# Refining a nanobody against a bacterial lipoprotein

The starting design was a nanobody modelled against a lipoprotein from Alphaproteobacteria, with its three binding loops (CDRs) spread over a patch of helices and neighboring loops.

Target sequence: MARDFAALMRAKGAAAALVACLSLAACDGREESAIDNLANGANAAQVQNNLQAEARTLLEPLKPPEPGTPGGLPDDGTPLEEGAIDPDGPQGAAQLVQGYYGLLEERRFDEAQDLWNDQSAVGAEDAEAFARRFRSFSEIHANIGAPGQIEGAAGSLYVTVPVQVYGRLAANGKPWYRLRQVTLRRANDVPGSSDADRRWHIEAIGPYVPPENQDAASNVAE

Starting nanobody: EVQLQASGGGLVQAGGSLRLSCAASGSNFIVLPMAWYRQSPGKERELVAKSGFRKSTYADSVKGRFTISNDAAKNTVDLQMNSLKPEDTAVYYCNALVVIGTPGGSRLLEVWGQGTQVTVSS

The predicted pose of the binder on its target:
Amino acid sequence: MARDFAALMRAKGAAAALVACLSLAACDGREESAIDNLANGANAAQVQNNLQAEARTLLEPLKPPEPGTPGGLPDDGTPLEEGAIDPDGPQGAAQLVQGYYGLLEERRFDEAQDLWNDQSAVGAEDAEAFARRFRSFSEIHANIGAPGQIEGAAGSLYVTVPVQVYGRLAANGKPWYRLRQVTLRRANDVPGSSDADRRWHIEAIGPYVPPENQDAASNVAE
Amino acid sequence: EVQLQASGGGLVQAGGSLRLSCAASGSNFIVLPMAWYRQSPGKERELVAKSGFRKSTYADSVKGRFTISNDAAKNTVDLQMNSLKPEDTAVYYCNALVVIGTPGGSRLLEVWGQGTQVTVSS
């Protein structure tokens, strides 16, 4: 009787988890994707806790961490390149990332999604699902870091761009910020590739990994 | 400063063809999607075609007749207009989203070209 009630509670929990997983699989299963595209902290439970602590507070200024400090972009002192930007080079990739977050800032989500590789998980989702990733934010901004080196693999070229994403939560106006890393891909200049394939597209957005930690991350499995 | 220069308009008979061209010029910028809009007298400006990064999109009224193409190396977008109808008569405007580098950082801007008149006679 109590044992059957516990099994019933688990069965209802499984059904509720299935419905919640379908709802929260868009959120929870996609929360890592939302974090990969935007900073964490959009969790409704965390927003509710912050609301209790900050009720009726005036909006705080947006003050993301300075470069070279924890939470800030690297301060590597690399000089800006002079002259025309090569759209197919590292600086062109960084400018595309700026354009992406600029479109998110203006809530032009269809145009922002257009910058993704259409075969990527984010690029392939429907437009409404993409836009839903950003419903928890009232403001979205980004500081774009220096692009890494272009690397080749399997007929493609890749580059990474560090980004400090910041803004405000929609529920309470609270500031947030997070370091991310945008990976861009384009086809190499090989026979059979189209002009469209040879443009930079967003392939993935994920946690920022400093260069000195990339070798350690690859070796952690031991 | 980024400017868009459009060309290729003119007068053409119904059933004819025209090719519009638009070039972006300036310093220290990249071009994102480019587009063509049109405006007929007494009507609102409407999207004709957009050359996105993944695919091009078209207004229903021009599908199969118009083709948008770009050349990213030259920062140009062209609109090939075939099987023109009197209803296609309008001022055509090119449009681009650009990212401009400044000493204070980069900035996203929407830029419009000057219009070019297309007139399709019966």

Every structure here was predicted, and every effect on binding was a computational judgment of the modelled interface, not a measurement. Residues are numbered sequentially along each chain, not by an antibody scheme, and belong to the nanobody unless marked as the target's.

In CDR1, Asn28 and Ile30 rested near target Ile85 and Gln95, respectively. In CDR2, Phe53 sat among target Leu96, Asp114, Leu115, Arg199 and His201, while Lys50 formed a salt bridge with target Glu111. CDR3 lay along the target from Gln95 to Arg108.

## CDR1 and CDR3 along the target helix

The first mutant changed Leu97 to Val, shortening a CDR3 side chain that leaned on target Arg108. The edit was computed to be unfavorable, and the starting design stayed. Valine only grazed target Leu103, Arg108 and Glu111, so it probably lacked the reach to pack well.

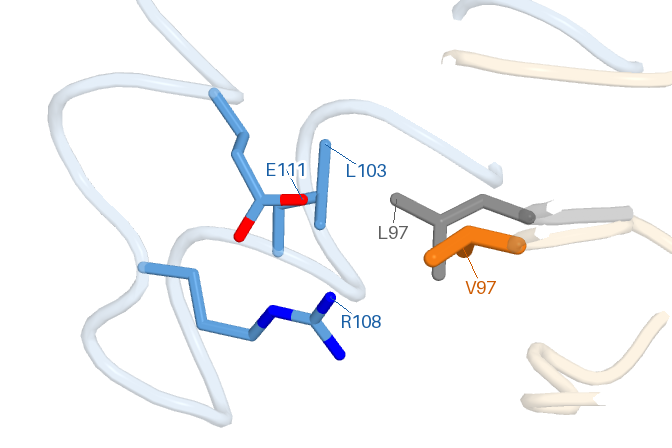
Leu97 to Val beside target Leu103, Arg108 and Glu111, with the old side chain gray, the new one orange and target residues blue. Only one of the repeated predictions is pictured each time, with dashes for its possible hydrogen bonds; the description keeps to bonds found in a majority of the models.

Ile30 to Gln replaced a hydrophobic residue lying against target Pro87, Gln95 and Leu96. Computed to be favorable, this mutant became the best design so far. Glutamine still touched target Pro87 and added hydrogen bonds to target Gln95 and the backbone of target Gly92, while nearby Asn28 gained hydrogen bonds too. An amide likely suited this spot because it could pair with polar groups that isoleucine merely covered.

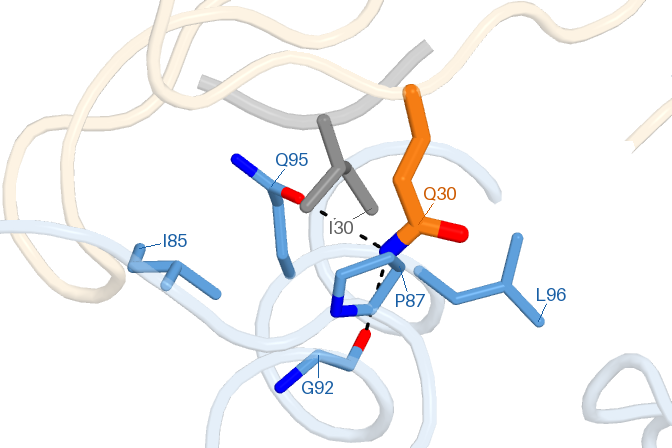
Ile30 to Gln among target Pro87, Gly92, Gln95 and Leu96.

The next mutant combined Asn28 to Val, Leu97 to Ile and Gly101 to Ser. Asn28 had hydrogen-bonded to the target backbone at Gly83 and Ile85, Leu97 had touched target Leu103 and Arg108, and the Gly101 backbone had bonded to target Gln95. The set was computed to be strongly unfavorable and was dropped. The nanobody could not be placed reliably. Losing the Asn28 amide may have contributed, but no edit was isolated.

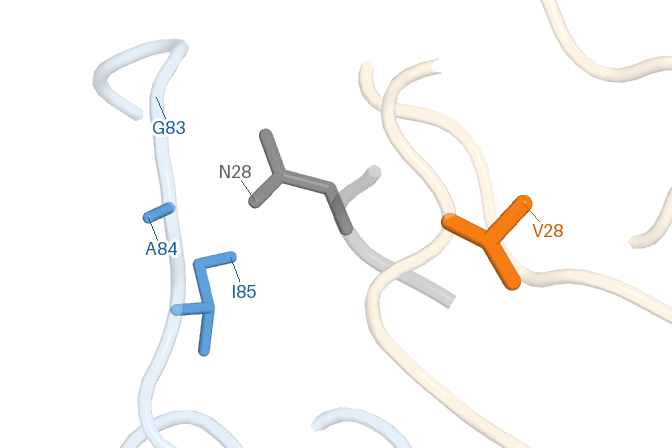
Asn28 to Val near target Gly83, Ala84 and Ile85.

Thr102 to Val altered a CDR3 residue resting on target Ile85. This edit was computed to be favorable and joined Gln30 in the best design so far. Valine touched both Leu80 and Ile85 of the target, and the backbones of Gly104 and Ser106 gained hydrogen bonds to target Gln98. Trading a hydroxyl for a methyl plausibly matched the hydrophobic neighbors without adding bulk.

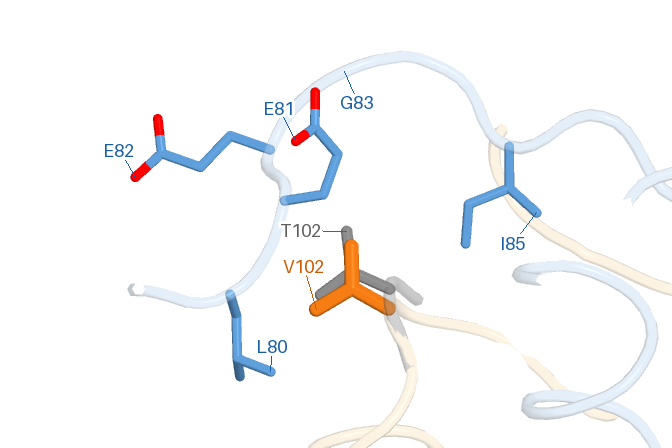
Thr102 to Val near target Leu80, Gly83 and Ile85.

## The pocket beside target Arg199

Phe53 to Tyr added a hydroxyl to the CDR2 ring nestled among target Leu96, Asp114, Leu115, Arg199 and His201. Against the best design so far, it was computed to be unfavorable and was not kept. Tyrosine retained those neighbors and added a hydrogen bond to the backbone of target Trp200, so the contacts did not explain the result.

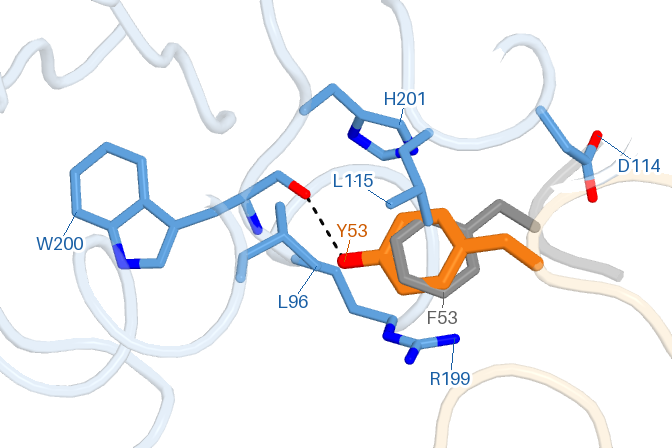
Phe53 to Tyr among target Leu96, Leu115, Arg199, Trp200 and His201.

Lys50 to Phe, Phe53 to His and Leu108 to Asn came together. They altered the salt bridge to target Glu111, the pocket ring, and a contact with target Gly102 and Leu103. This mutant was computed to be highly unfavorable and was discarded. No dependable pose emerged, perhaps because a charge pair and hydrophobic surface were removed at once.

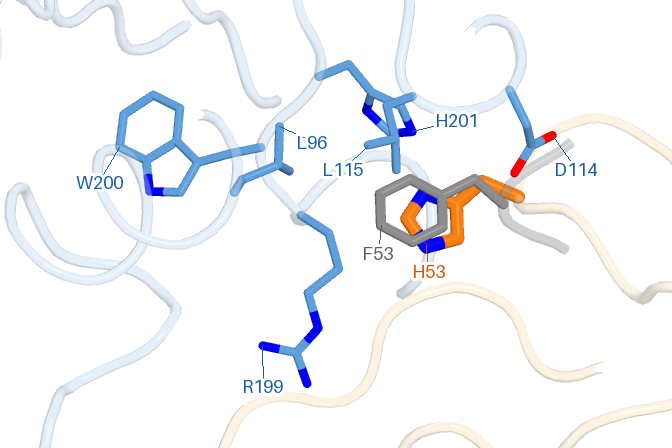
Phe53 to His among target Leu96, Asp114, Leu115 and Arg199.

Val31 to Pro changed a CDR1 residue whose backbone hydrogen-bonded to target Arg199. The computed effect was strongly unfavorable, so valine stayed. The mutant's placement was uncertain, but proline restricts the backbone and lacks an amide hydrogen, either of which could have disturbed the loop.

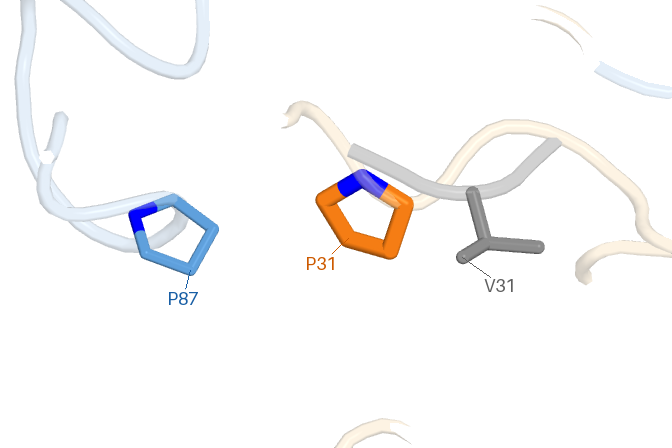
Val31 to Pro near target Pro87.

Phe53 to Asp put a short, charged side chain where the ring had met target Leu96 and Leu115. It was computed to be very unfavorable and was rejected, with no convincing arrangement of the complex. Aspartate would probably have underfilled the pocket while burying a negative charge near target Asp114.

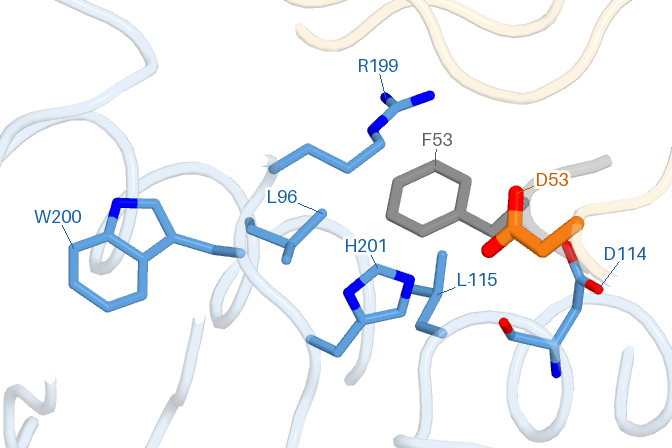
Phe53 to Asp, laid onto the earlier design's pose, among target Leu96, Asp114, Leu115 and Arg199.

## Around target Gln95 and Gln98

Another mutant carried Val31 to Tyr, Leu32 to Lys and Val102 to Tyr. Val31 had made its backbone bond to target Arg199, Leu32 had touched target Leu103, and Val102 had met target Leu80 and Ile85. Together the edits were computed to be strongly unfavorable, and none was kept. In a shifted pose, Tyr31 lay on target Leu96 and Gly99, Tyr102 lay on target Pro79 and Leu80, and Lys32 found no lasting partner. Gln30 lost its hydrogen bonds to target Gly92 and Gln95, suggesting that the added bulk and charge had displaced CDR1.

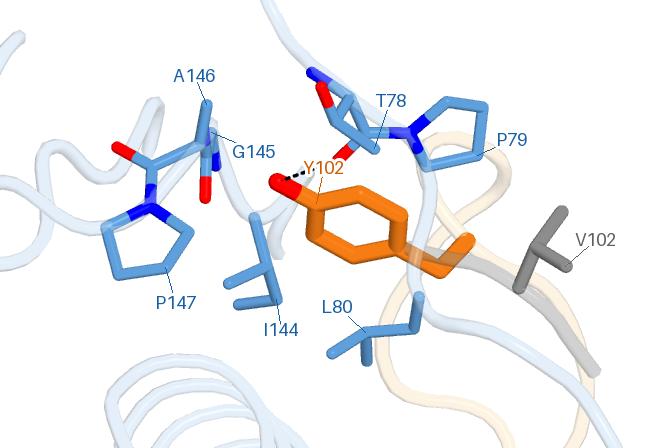
Val102 to Tyr near target Pro79 and Leu80, with the old binder laid onto the new pose.

Phe29 to Gln, Gln30 to Ser and Pro103 to Met followed. Phe29 had only brushed target Gln95, Gln30 had bonded to target Gly92 and Gln95, and Pro103 had rested on target Gln91, Ala94 and Gln95. Computed to be highly unfavorable, the combination was set aside. The nanobody moved, with Met103 reaching target Ile144 and Gly145 and Asn28 leaving target Ile85. Gln29 remained marginal, and Ser30 bonded to target Gln95 through its backbone. Disruption of the CDR1 network was a plausible cause, though no single edit could be blamed.

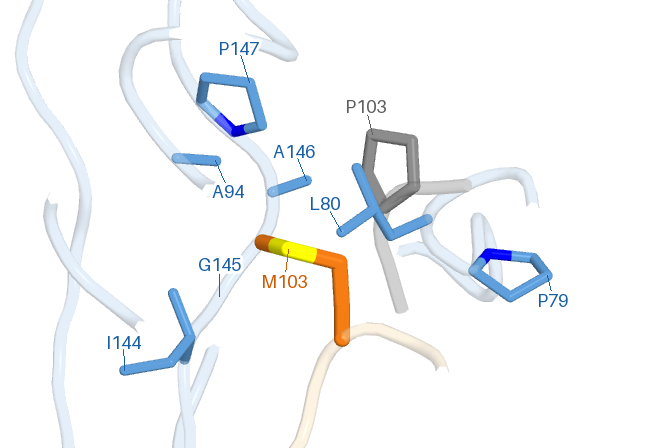
Pro103 to Met near target Ala94, Ile144 and Gly145, with the old binder laid onto the new pose.

Asn28 to Gln lengthened a residue that hydrogen-bonded to the backbone of target Ile85 and, through its own backbone, to target Gln95. The edit was computed to be strongly unfavorable, and asparagine stayed. Glutamine scarcely met either partner, and Leu32, Val99 and Gly101 lost contacts too. The site apparently needed an amide at just the right distance.

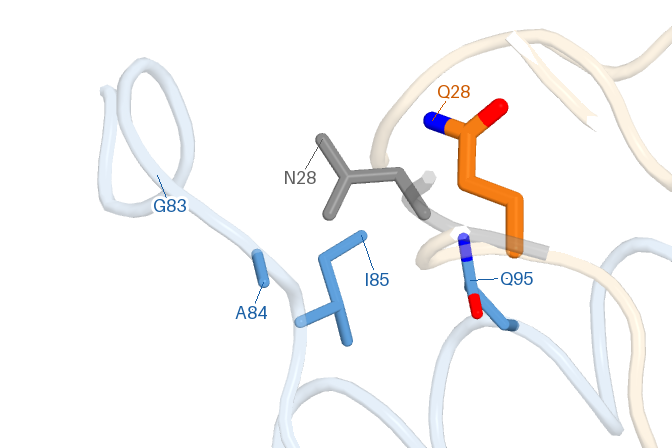
Asn28 to Gln beside target Gly83, Ala84, Ile85 and Gln95.

Ser106 to Gly removed a CDR3 side chain that touched and hydrogen-bonded to target Gln98. It was computed to be roughly neutral and was not adopted. Glycine made little contact there, and Pro103 lost touch with target Gln91. Serine's bond may have added little because water could replace it.

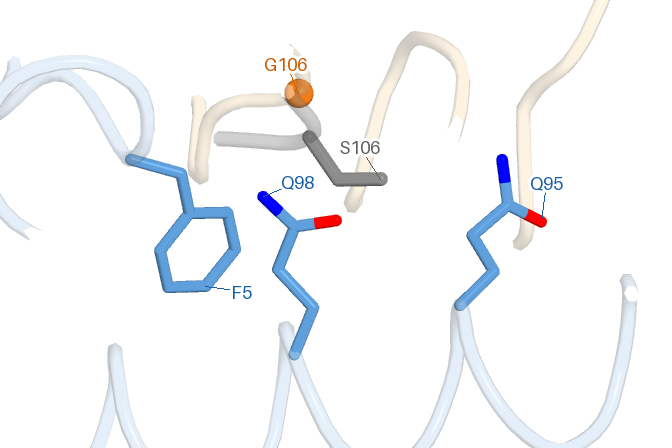
Ser106 to Gly near target Phe5, Gln95 and Gln98.

## From target Arg108 to Asp118

Pro33 to Met, Phe53 to Tyr and Pro103 to Gly edited all three CDRs. Pro33 had touched target Glu111, Phe53 had filled its pocket, and Pro103 had lain on target Gln91, Ala94 and Gln95. This mutant was computed to be favorable, and all three edits entered the best design so far. Met33 skimmed target Arg108, Tyr53 bonded to the backbone of target Trp200, and the Gly103 backbone bonded to target Gln98, replacing the backbone bonds from Gly104 and Ser106. Arg54 also gained a salt bridge with target Asp118. Since Tyr53 alone had been unfavorable, removing one or both prolines may have let the loops settle differently.

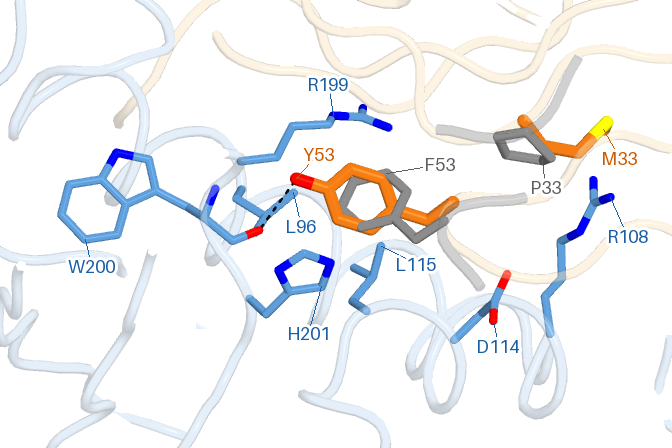
Phe53 to Tyr and Pro33 to Met, with target Leu96, Arg108, Asp114 and Trp200.

Lys55 to Thr changed a CDR2 residue that lay against target Asp114 and made a backbone bond to it. Computed binding was essentially unchanged, so lysine stayed. Threonine kept those contacts and added a hydrogen bond to the same aspartate, but Arg54 lost its salt bridge with target Asp118, possibly cancelling the gain.

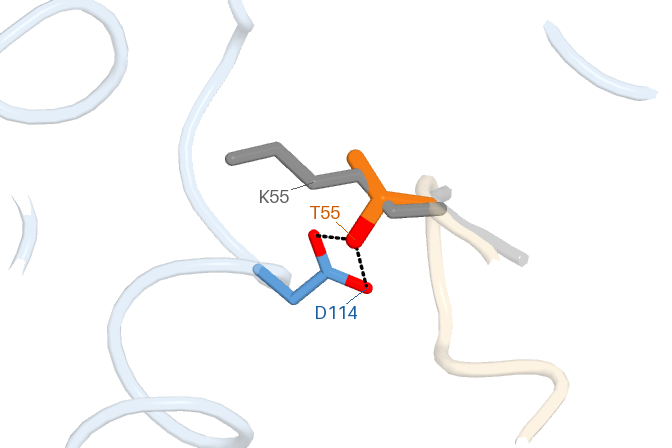
Lys55 to Thr beside target Asp114.

Leu32 to Tyr, Tyr53 to Gln and Glu110 to Asp were tried together. Leu32 had covered target Gly99 and Leu103, Tyr53 had occupied the pocket, and Glu110 had hardly reached target Arg108. The mutant was computed to be strongly unfavorable and was dropped. Gln53 kept only its backbone bond to target Asp114, while Tyr32 reached target Leu96 and Leu115. Asp110 paired with target Arg108 but approached the like charge of target Glu106. Losing the ring at position 53 was a likely contributor, though it was not isolated.

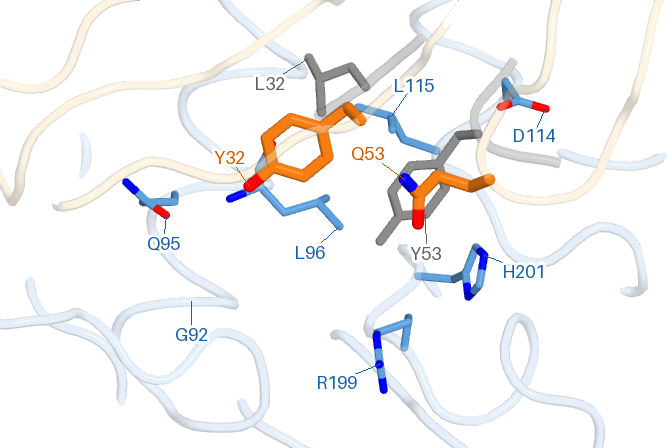
Tyr53 to Gln and Leu32 to Tyr among target Leu96, Asp114, Leu115 and Arg199.

## The whole interface

The best design overall carried Ile30 to Gln, Pro33 to Met, Phe53 to Tyr, Thr102 to Val and Pro103 to Gly. It was computed to be far more favorable than the start, with a confidently predicted interface.

Final nanobody: EVQLQASGGGLVQAGGSLRLSCAASGSNFQVLMMAWYRQSPGKERELVAKSGYRKSTYADSVKGRFTISNDAAKNTVDLQMNSLKPEDTAVYYCNALVVIGVGGGSRLLEVWGQGTQVTVSS

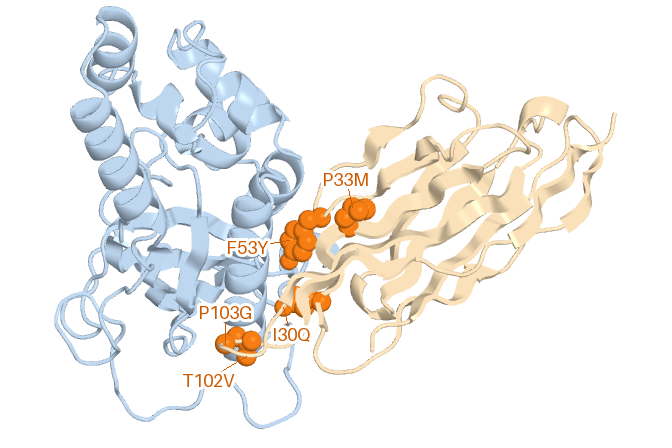
The final complex, with the target pale blue, the binder pale orange and side chains that differ from the start as orange spheres.

The predictions favored precisely sized amides in CDR1: Asn28 against the target backbone at Gly83 and Ile85, and Gln30 against target Gly92 and Gln95. They favored a large aromatic ring at position 53, with tyrosine preferred only alongside the two proline replacements. In CDR3, they favored a small hydrophobic residue at 102 and the reach of leucine at 97. Leu32, Leu108 and the salt bridges from Lys50 and Arg54 also supported the modelled interface, though none was tested alone, while positions 55 and 106 tolerated the edits tried.

The predictions argued against lengthening Asn28, shortening Leu97, placing proline at 31 or putting a negative charge in the pocket. An extra hydrogen bond alone did not ensure better predicted binding, so each side chain had to be judged together with the loop around it.